The chemical problem at this site is how to cover exposed hydrophobic side chains on a small β-sheet while also satisfying the charged residues and backbone groups around them. The target is a beta-galactosidase C-terminal domain-containing protein from Streptomyces, possibly just one domain of it, and the binder is a nanobody. All structures and binding effects here are predictions rather than measurements, and they may be mistaken.

Target sequence: MDRIRDEAGVRPVLARPPDGIEAVRRSGTEADHLFLIDHSGAGAEIPAHGVELLTGQSVHGSVSVPAGGVAVVREAR

Starting nanobody: QVQLQESGGGLVQAGGSLRLSCAASGRTSGIILVGWFRKAPGKEREFVAAINLGSDSTYYADSVKGRFAFSRDNAKNTVYLQMNSLKPEDTAVYYCVALRNPSDDPDDQDLEVYWGQGTQVTVSS

In silico complex, binder last:
Amino acid sequence: MDRIRDEAGVRPVLARPPDGIEAVRRSGTEADHLFLIDHSGAGAEIPAHGVELLTGQSVHGSVSVPAGGVAVVREAR
Amino acid sequence: QVQLQESGGGLVQAGGSLRLSCAASGRTSGIILVGWFRKAPGKEREFVAAINLGSDSTYYADSVKGRFAFSRDNAKNTVYLQMNSLKPEDTAVYYCVALRNPSDDPDDQDLEVYWGQGTQVTVSS
């Protein structure tokens, strides 16, 4: 499964994200980013640590994915 | 470096429509997502809508779903947010945001975040 690159220090996204949540982790030189997309329309709370880039909020344990929306977390290392 | 310029805000009566534009200039290759957030006085900034530029998938907050819709003009590096059936609670400054991957290497995604200056939308009853 190559949808998420798992080479060169990339950690896979949750092996099984909650139903209706698409989760993709992308590695970078200075940070990893977790993309979370809600296809269900119900929203979700997803385990995460770092900063949610689209809101600027600190994420300490979980991030809220808006119903039908998207969140992008720059993950703490 | 990317600059984002919002336009299309203004004063409109409840039930009316506005179309917001977010035009990107500068090093626009590598923009992967464009979104809109809004900030009303006394409230935290909240997600409104986003579009994935690779797939054209769109995402809307429940409060705007069915009333707001994206379109885009790739030749102009511009996305549009059509806002219909506007309500007083839609009153806010609307900010465009873009995520850009500056690298051509898919294994190196150190994303950059760019914000516009905001455009005021005021919905009166």

Numbering runs sequentially along each chain, not by an antibody scheme. Each mutant is made from the baseline, meaning the best design so far, and compared with it.

Y59D, in CDR2, scores below the baseline. The binder's Tyr59 rests against the target's Ile37, whereas the mutant has no reliable predicted pose. A short, charged aspartate is probably a poor substitute for a ring covering a hydrophobic strand residue.

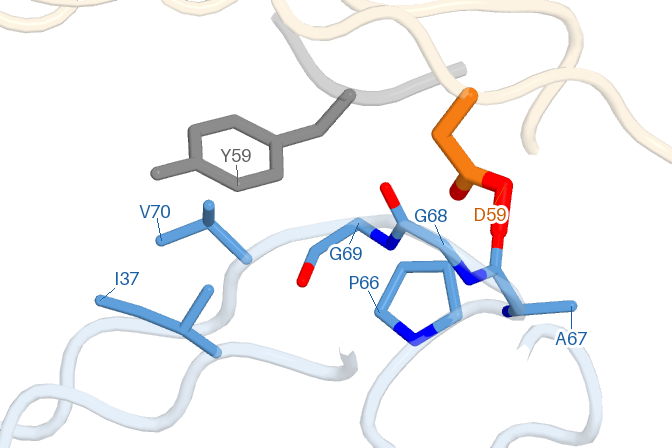
Y59D near the target's Ile37 and Val70, with the old side chain gray, the new one orange and target residues blue. Throughout, dashed lines are the polar contacts of just the one model drawn; the text follows the consensus of the predictions, so the two can differ.

L111H, in CDR3, also scores below the baseline. Leu111 lies against the target's His33 and Phe35, and its backbone hydrogen-bonds to the target's Arg74. With histidine, the complex cannot be modelled with confidence. A flat, polar ring may fit this spot less well than leucine does.

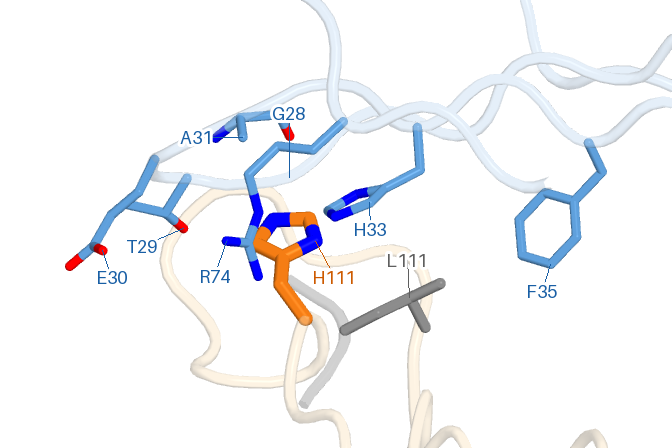
L111H laid onto the earlier design's pose, with the target's His33, Phe35 and Arg74.

D107E, in CDR3, scores about level with the baseline and is not kept. Asp107 forms a salt bridge with the target's Arg5, while the longer glutamate only grazes the target's Ser27 and Gly28. That particular salt bridge seems dispensable.

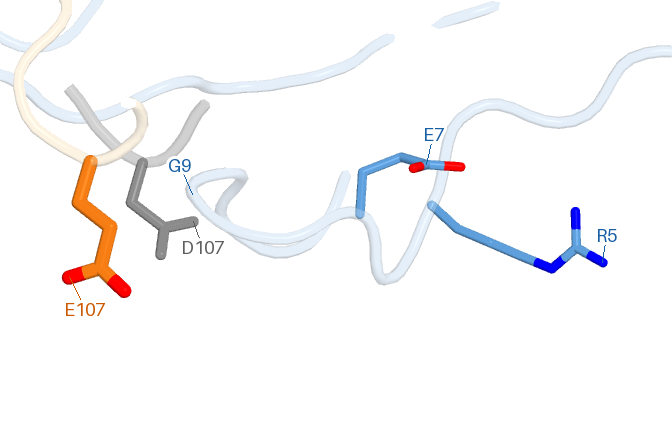
D107E with the target's Arg5, Glu7 and Gly9.

With L99Y, in CDR3, the mutant scores below the baseline. Leu99 nestles against the target's Leu54 and Val72, and the tyrosine version finds no convincing placement. A larger, rigid ring with a hydroxyl may be hard to accommodate among these aliphatic side chains.

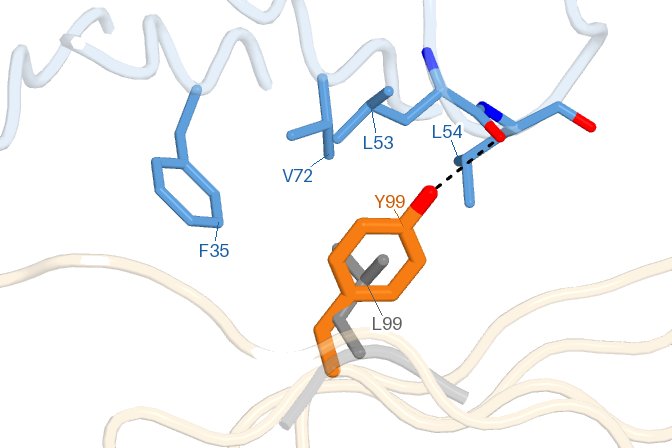
L99Y with the target's Leu53, Leu54 and Val72.

D108S, in CDR3, scores below the baseline. Asp108 hydrogen-bonds to both the backbone and the side chain of the target's Thr29. The mutant's pose is uncertain, perhaps because serine's single hydroxyl cannot replace a carboxylate that accepts bonds through two oxygens.

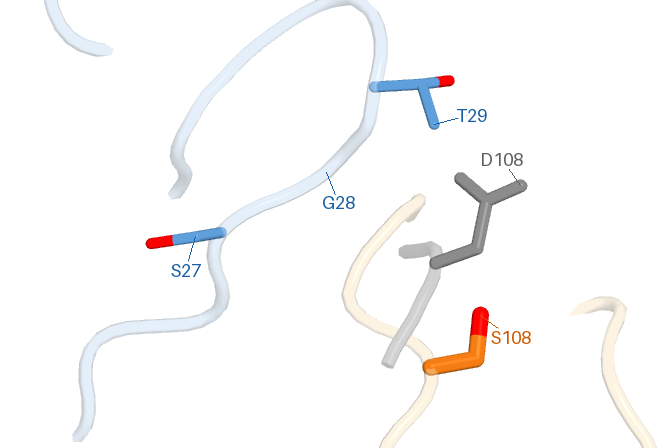
D108S with the target's Ser27, Gly28 and Thr29.

D110G, also in CDR3, scores below the baseline. Asp110 sits against the target's Gly28, Thr29 and Glu30 and hydrogen-bonds to the backbone of Thr29, Glu30 and Ala31. Glycine yields no dependable pose. It removes the side chain holding this target loop and may also loosen CDR3.

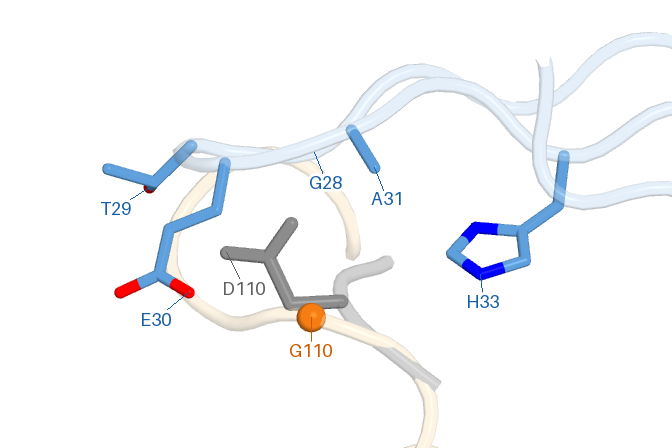
D110G laid onto the earlier design's pose, with the target loop from Gly28 to Ala31.

Q109P, in CDR3, scores above the baseline and is carried forward. Gln109 leans on the target's Arg26 and uses its backbone to hydrogen-bond with the target's Ser27 and His33. Proline gives up those bonds and packs against Arg26 and His33.

Nearby, the binder's Asp107 gains a salt bridge with Arg26 and its Leu99 reaches the target's Leu53, while its Leu111 loses the bond to Arg74. The gain may come from a nonpolar side chain at 109, from the resettled loop, or both.

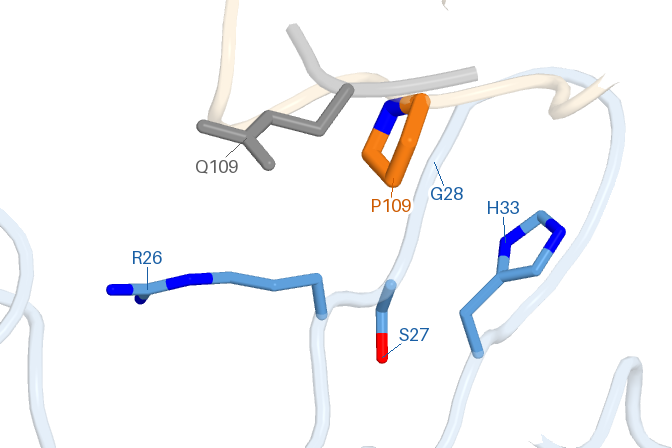
Q109P with the target's Arg26, Ser27 and His33.

L111P scores far below the baseline. In this baseline, Leu111 contacts the target's His33, Phe35 and Leu53, and its backbone hydrogen-bonds to His33. No trustworthy pose emerges for the mutant. Proline has less reach, lacks a backbone NH and restricts the loop, any of which could matter.

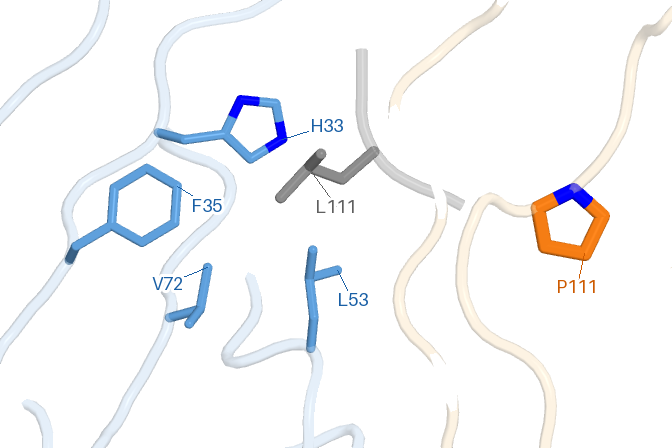
L111P laid onto the earlier design's pose, with the target's His33, Phe35 and Leu53.

N52F, in CDR2, scores far above the baseline and replaces it. Asn52 merely brushes the target's Met1, but phenylalanine settles onto the target's Phe35 and Val70. Covering this hydrophobic part of the sheet apparently outweighs the loss of a backbone hydrogen bond between the binder's Tyr60 and the target's Gly68.

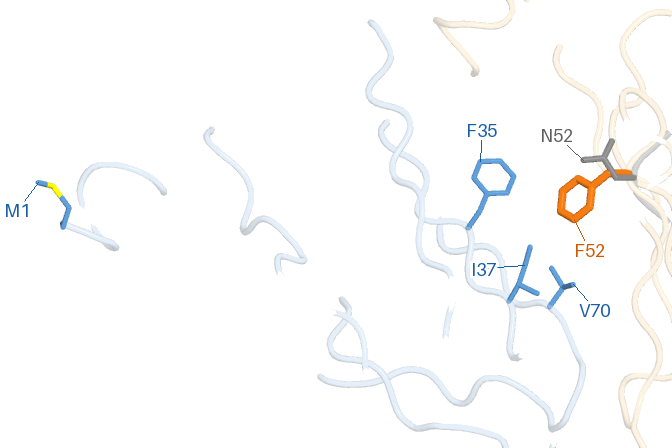
N52F with the target's Met1, Phe35 and Val70.

D110N scores about the same as the baseline, so aspartate stays. By now Asp110 rests on the target's Glu30 and forms a salt bridge with the target's Arg74. Asparagine keeps the Glu30 contact and hydrogen-bonds to Arg74 instead. Taken with the glycine result, this suggests that a polar side chain matters more here than its charge.

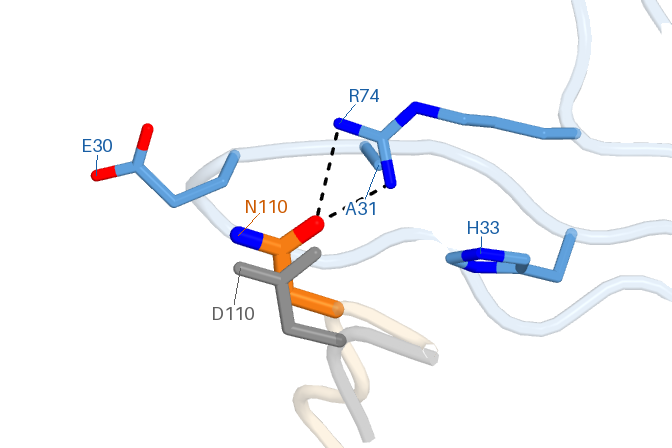
D110N with the target's Glu30 and Arg74.

For L111I, the mutant scores below the baseline. Isoleucine touches the same target residues as leucine, His33, Phe35 and Leu53, but the backbone hydrogen bond to His33 disappears. Branching next to the backbone may shift the loop, so hydrophobicity alone does not seem sufficient.

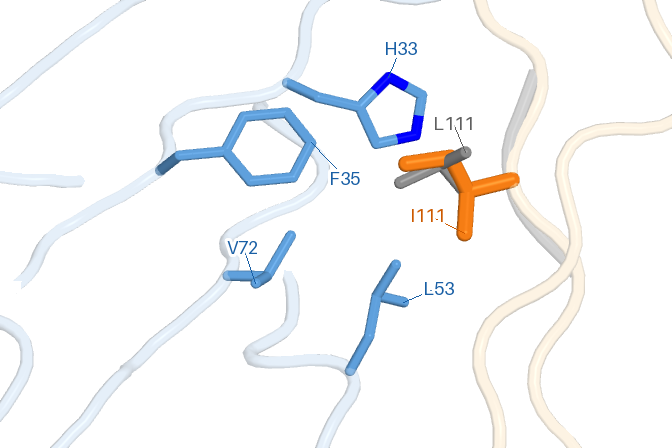
L111I with the target's His33, Phe35 and Leu53.

V113D, in CDR3, scores far below the baseline. Val113 is only just in contact with the target's Leu53, whereas aspartate presses against it. The binder's Leu33, Asp62 and Trp115 gain contacts with the target's Leu54, Ala67 and Thr55, respectively, but its Leu111 loses the bond to His33. That loss and the cost of putting a carboxylate against leucine probably outweigh the added contacts.

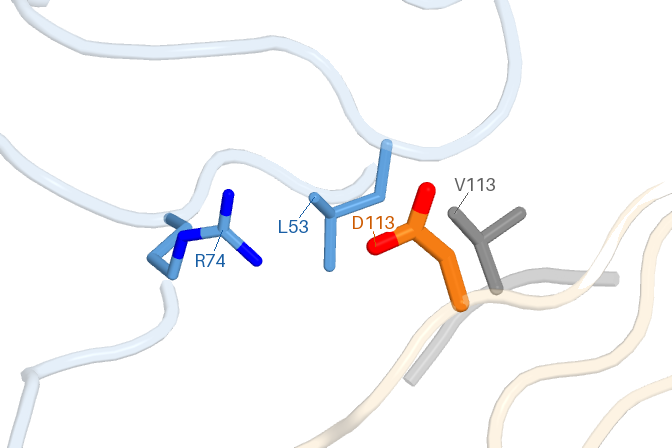
V113D with the target's Leu53 and Arg74.

F52W scores far below the baseline. Phe52 covers the target's Phe35 and Val70, and tryptophan retains only Phe35. The binder's Phe47 also leaves Val70 and its Leu111 loses the His33 bond, although its Val113 moves onto the target's Leu53. The bulkier ring seems to displace the binder.

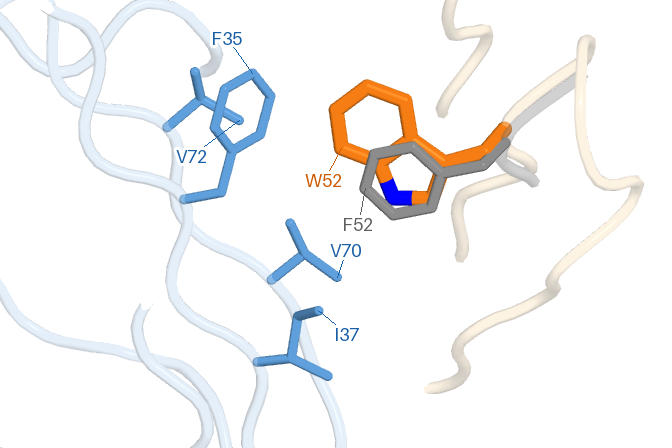
F52W with the target's Phe35, Ile37 and Val70.

F52I likewise scores far below the baseline. Where phenylalanine reaches the target's Phe35 and Val70, isoleucine makes no lasting contact. It is hydrophobic, but likely too short to span the gap.

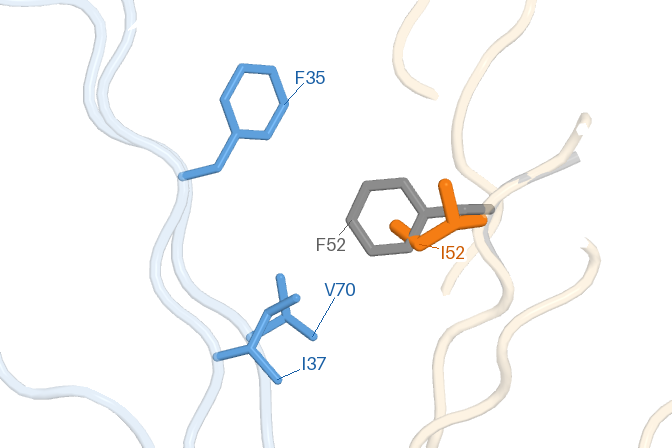
F52I with the target's Phe35, Ile37 and Val70.

P109L scores above the baseline and becomes the new one. Pro109 at this stage packs only on the target's Arg26. Leucine keeps that contact and extends to the target's Phe35. Since both proline and leucine improve on glutamine, nonpolar packing looks like the useful feature here, with leucine offering more reach.

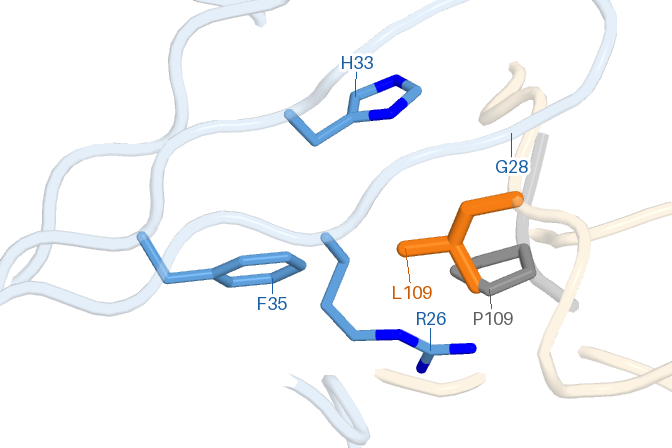
P109L with the target's Arg26, His33 and Phe35.

With F52Y, the mutant scores below the baseline. Tyrosine holds on to the target's Phe35 but loses the Val70 contact that phenylalanine makes. Its hydroxyl may push the ring out of position. Of the residues tried at 52, only phenylalanine engages both.

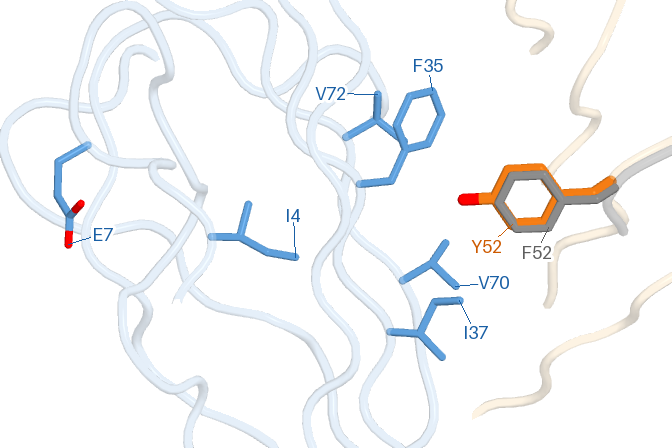
F52Y with the target's Phe35, Ile37 and Val70.

L53I, an edit to the binder's own Leu53 in CDR2, scores on a par with the baseline and is not adopted. Neither side chain makes steady contact with the target, which fits the lack of effect.

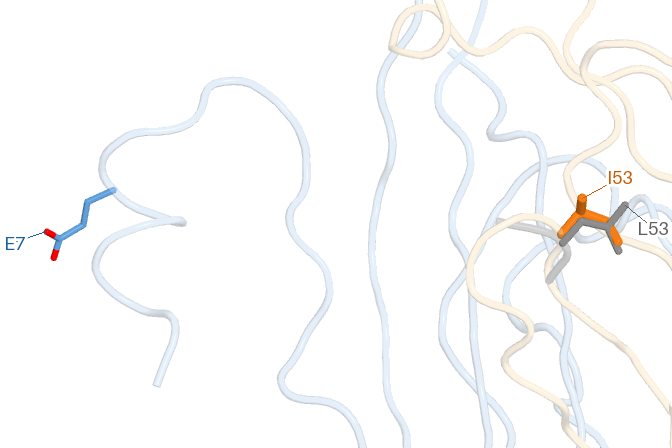
L53I with the target's Glu7.

L111P, now tried with Phe52 and Leu109 in place, scores below the baseline. Proline still touches the target's His33 but loses leucine's contacts with the target's Phe35 and Leu53, and its backbone bonds to Arg74 instead of His33. The binder's Leu109 gains a backbone hydrogen bond with the target's Ser27, but its Ile32 comes off Phe35 and its Asp107 loses the Arg26 salt bridge. Proline appears both to uncover hydrophobic surface and to rearrange the loop.

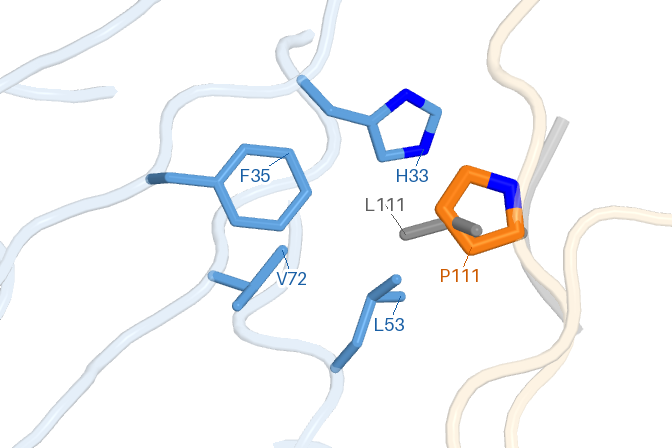
L111P with the target's His33, Phe35 and Leu53.

The best design overall is N52F+Q109L, with position 109 reached by way of proline. It scores far above the starting nanobody, and its interface is predicted with confidence.

Final nanobody: QVQLQESGGGLVQAGGSLRLSCAASGRTSGIILVGWFRKAPGKEREFVAAIFLGSDSTYYADSVKGRFAFSRDNAKNTVYLQMNSLKPEDTAVYYCVALRNPSDDPDDLDLEVYWGQGTQVTVSS

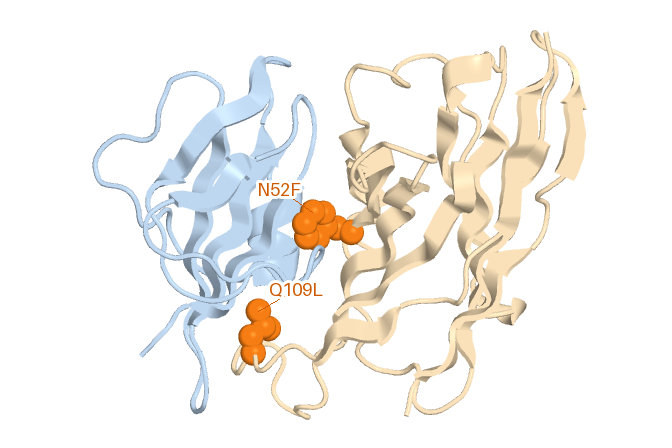
The final complex, with the target pale blue, the binder pale orange and the side chains that differ from the start as orange spheres.

The predictions favor a binder that covers the target's hydrophobic strand residues with closely fitted side chains. The target's Phe35 is central, contacted by the binder's Ile32, Phe52, Leu109 and Leu111. Position 52 does best with phenylalanine, which also reaches the target's Val70. Position 109 does best with leucine, bridging Arg26 and Phe35, and position 111 with leucine that keeps its backbone bond to His33. The binder's Tyr59 covers the target's Ile37 and Val70, and its Leu99 covers the target's Leu53, Leu54 and Val72. Framework residues Phe37 and Phe47 add further packing, though neither is tested.

At the polar rim, the models favor aspartate over serine at binder position 108, facing the target's Thr29, and accept aspartate or asparagine at 110, facing Arg74. The binder's Asp107 pairs with Arg26 in the final model, but no edit tests that pairing directly.

The edits to avoid, by these predictions, put a charge against hydrophobic surface at 59 or 113, put tyrosine at 99, or trim the polar side chains at 108 and 110. Even close relatives of Phe52 and Leu111 score below them, so this target appears to select for shape as well as hydrophobicity.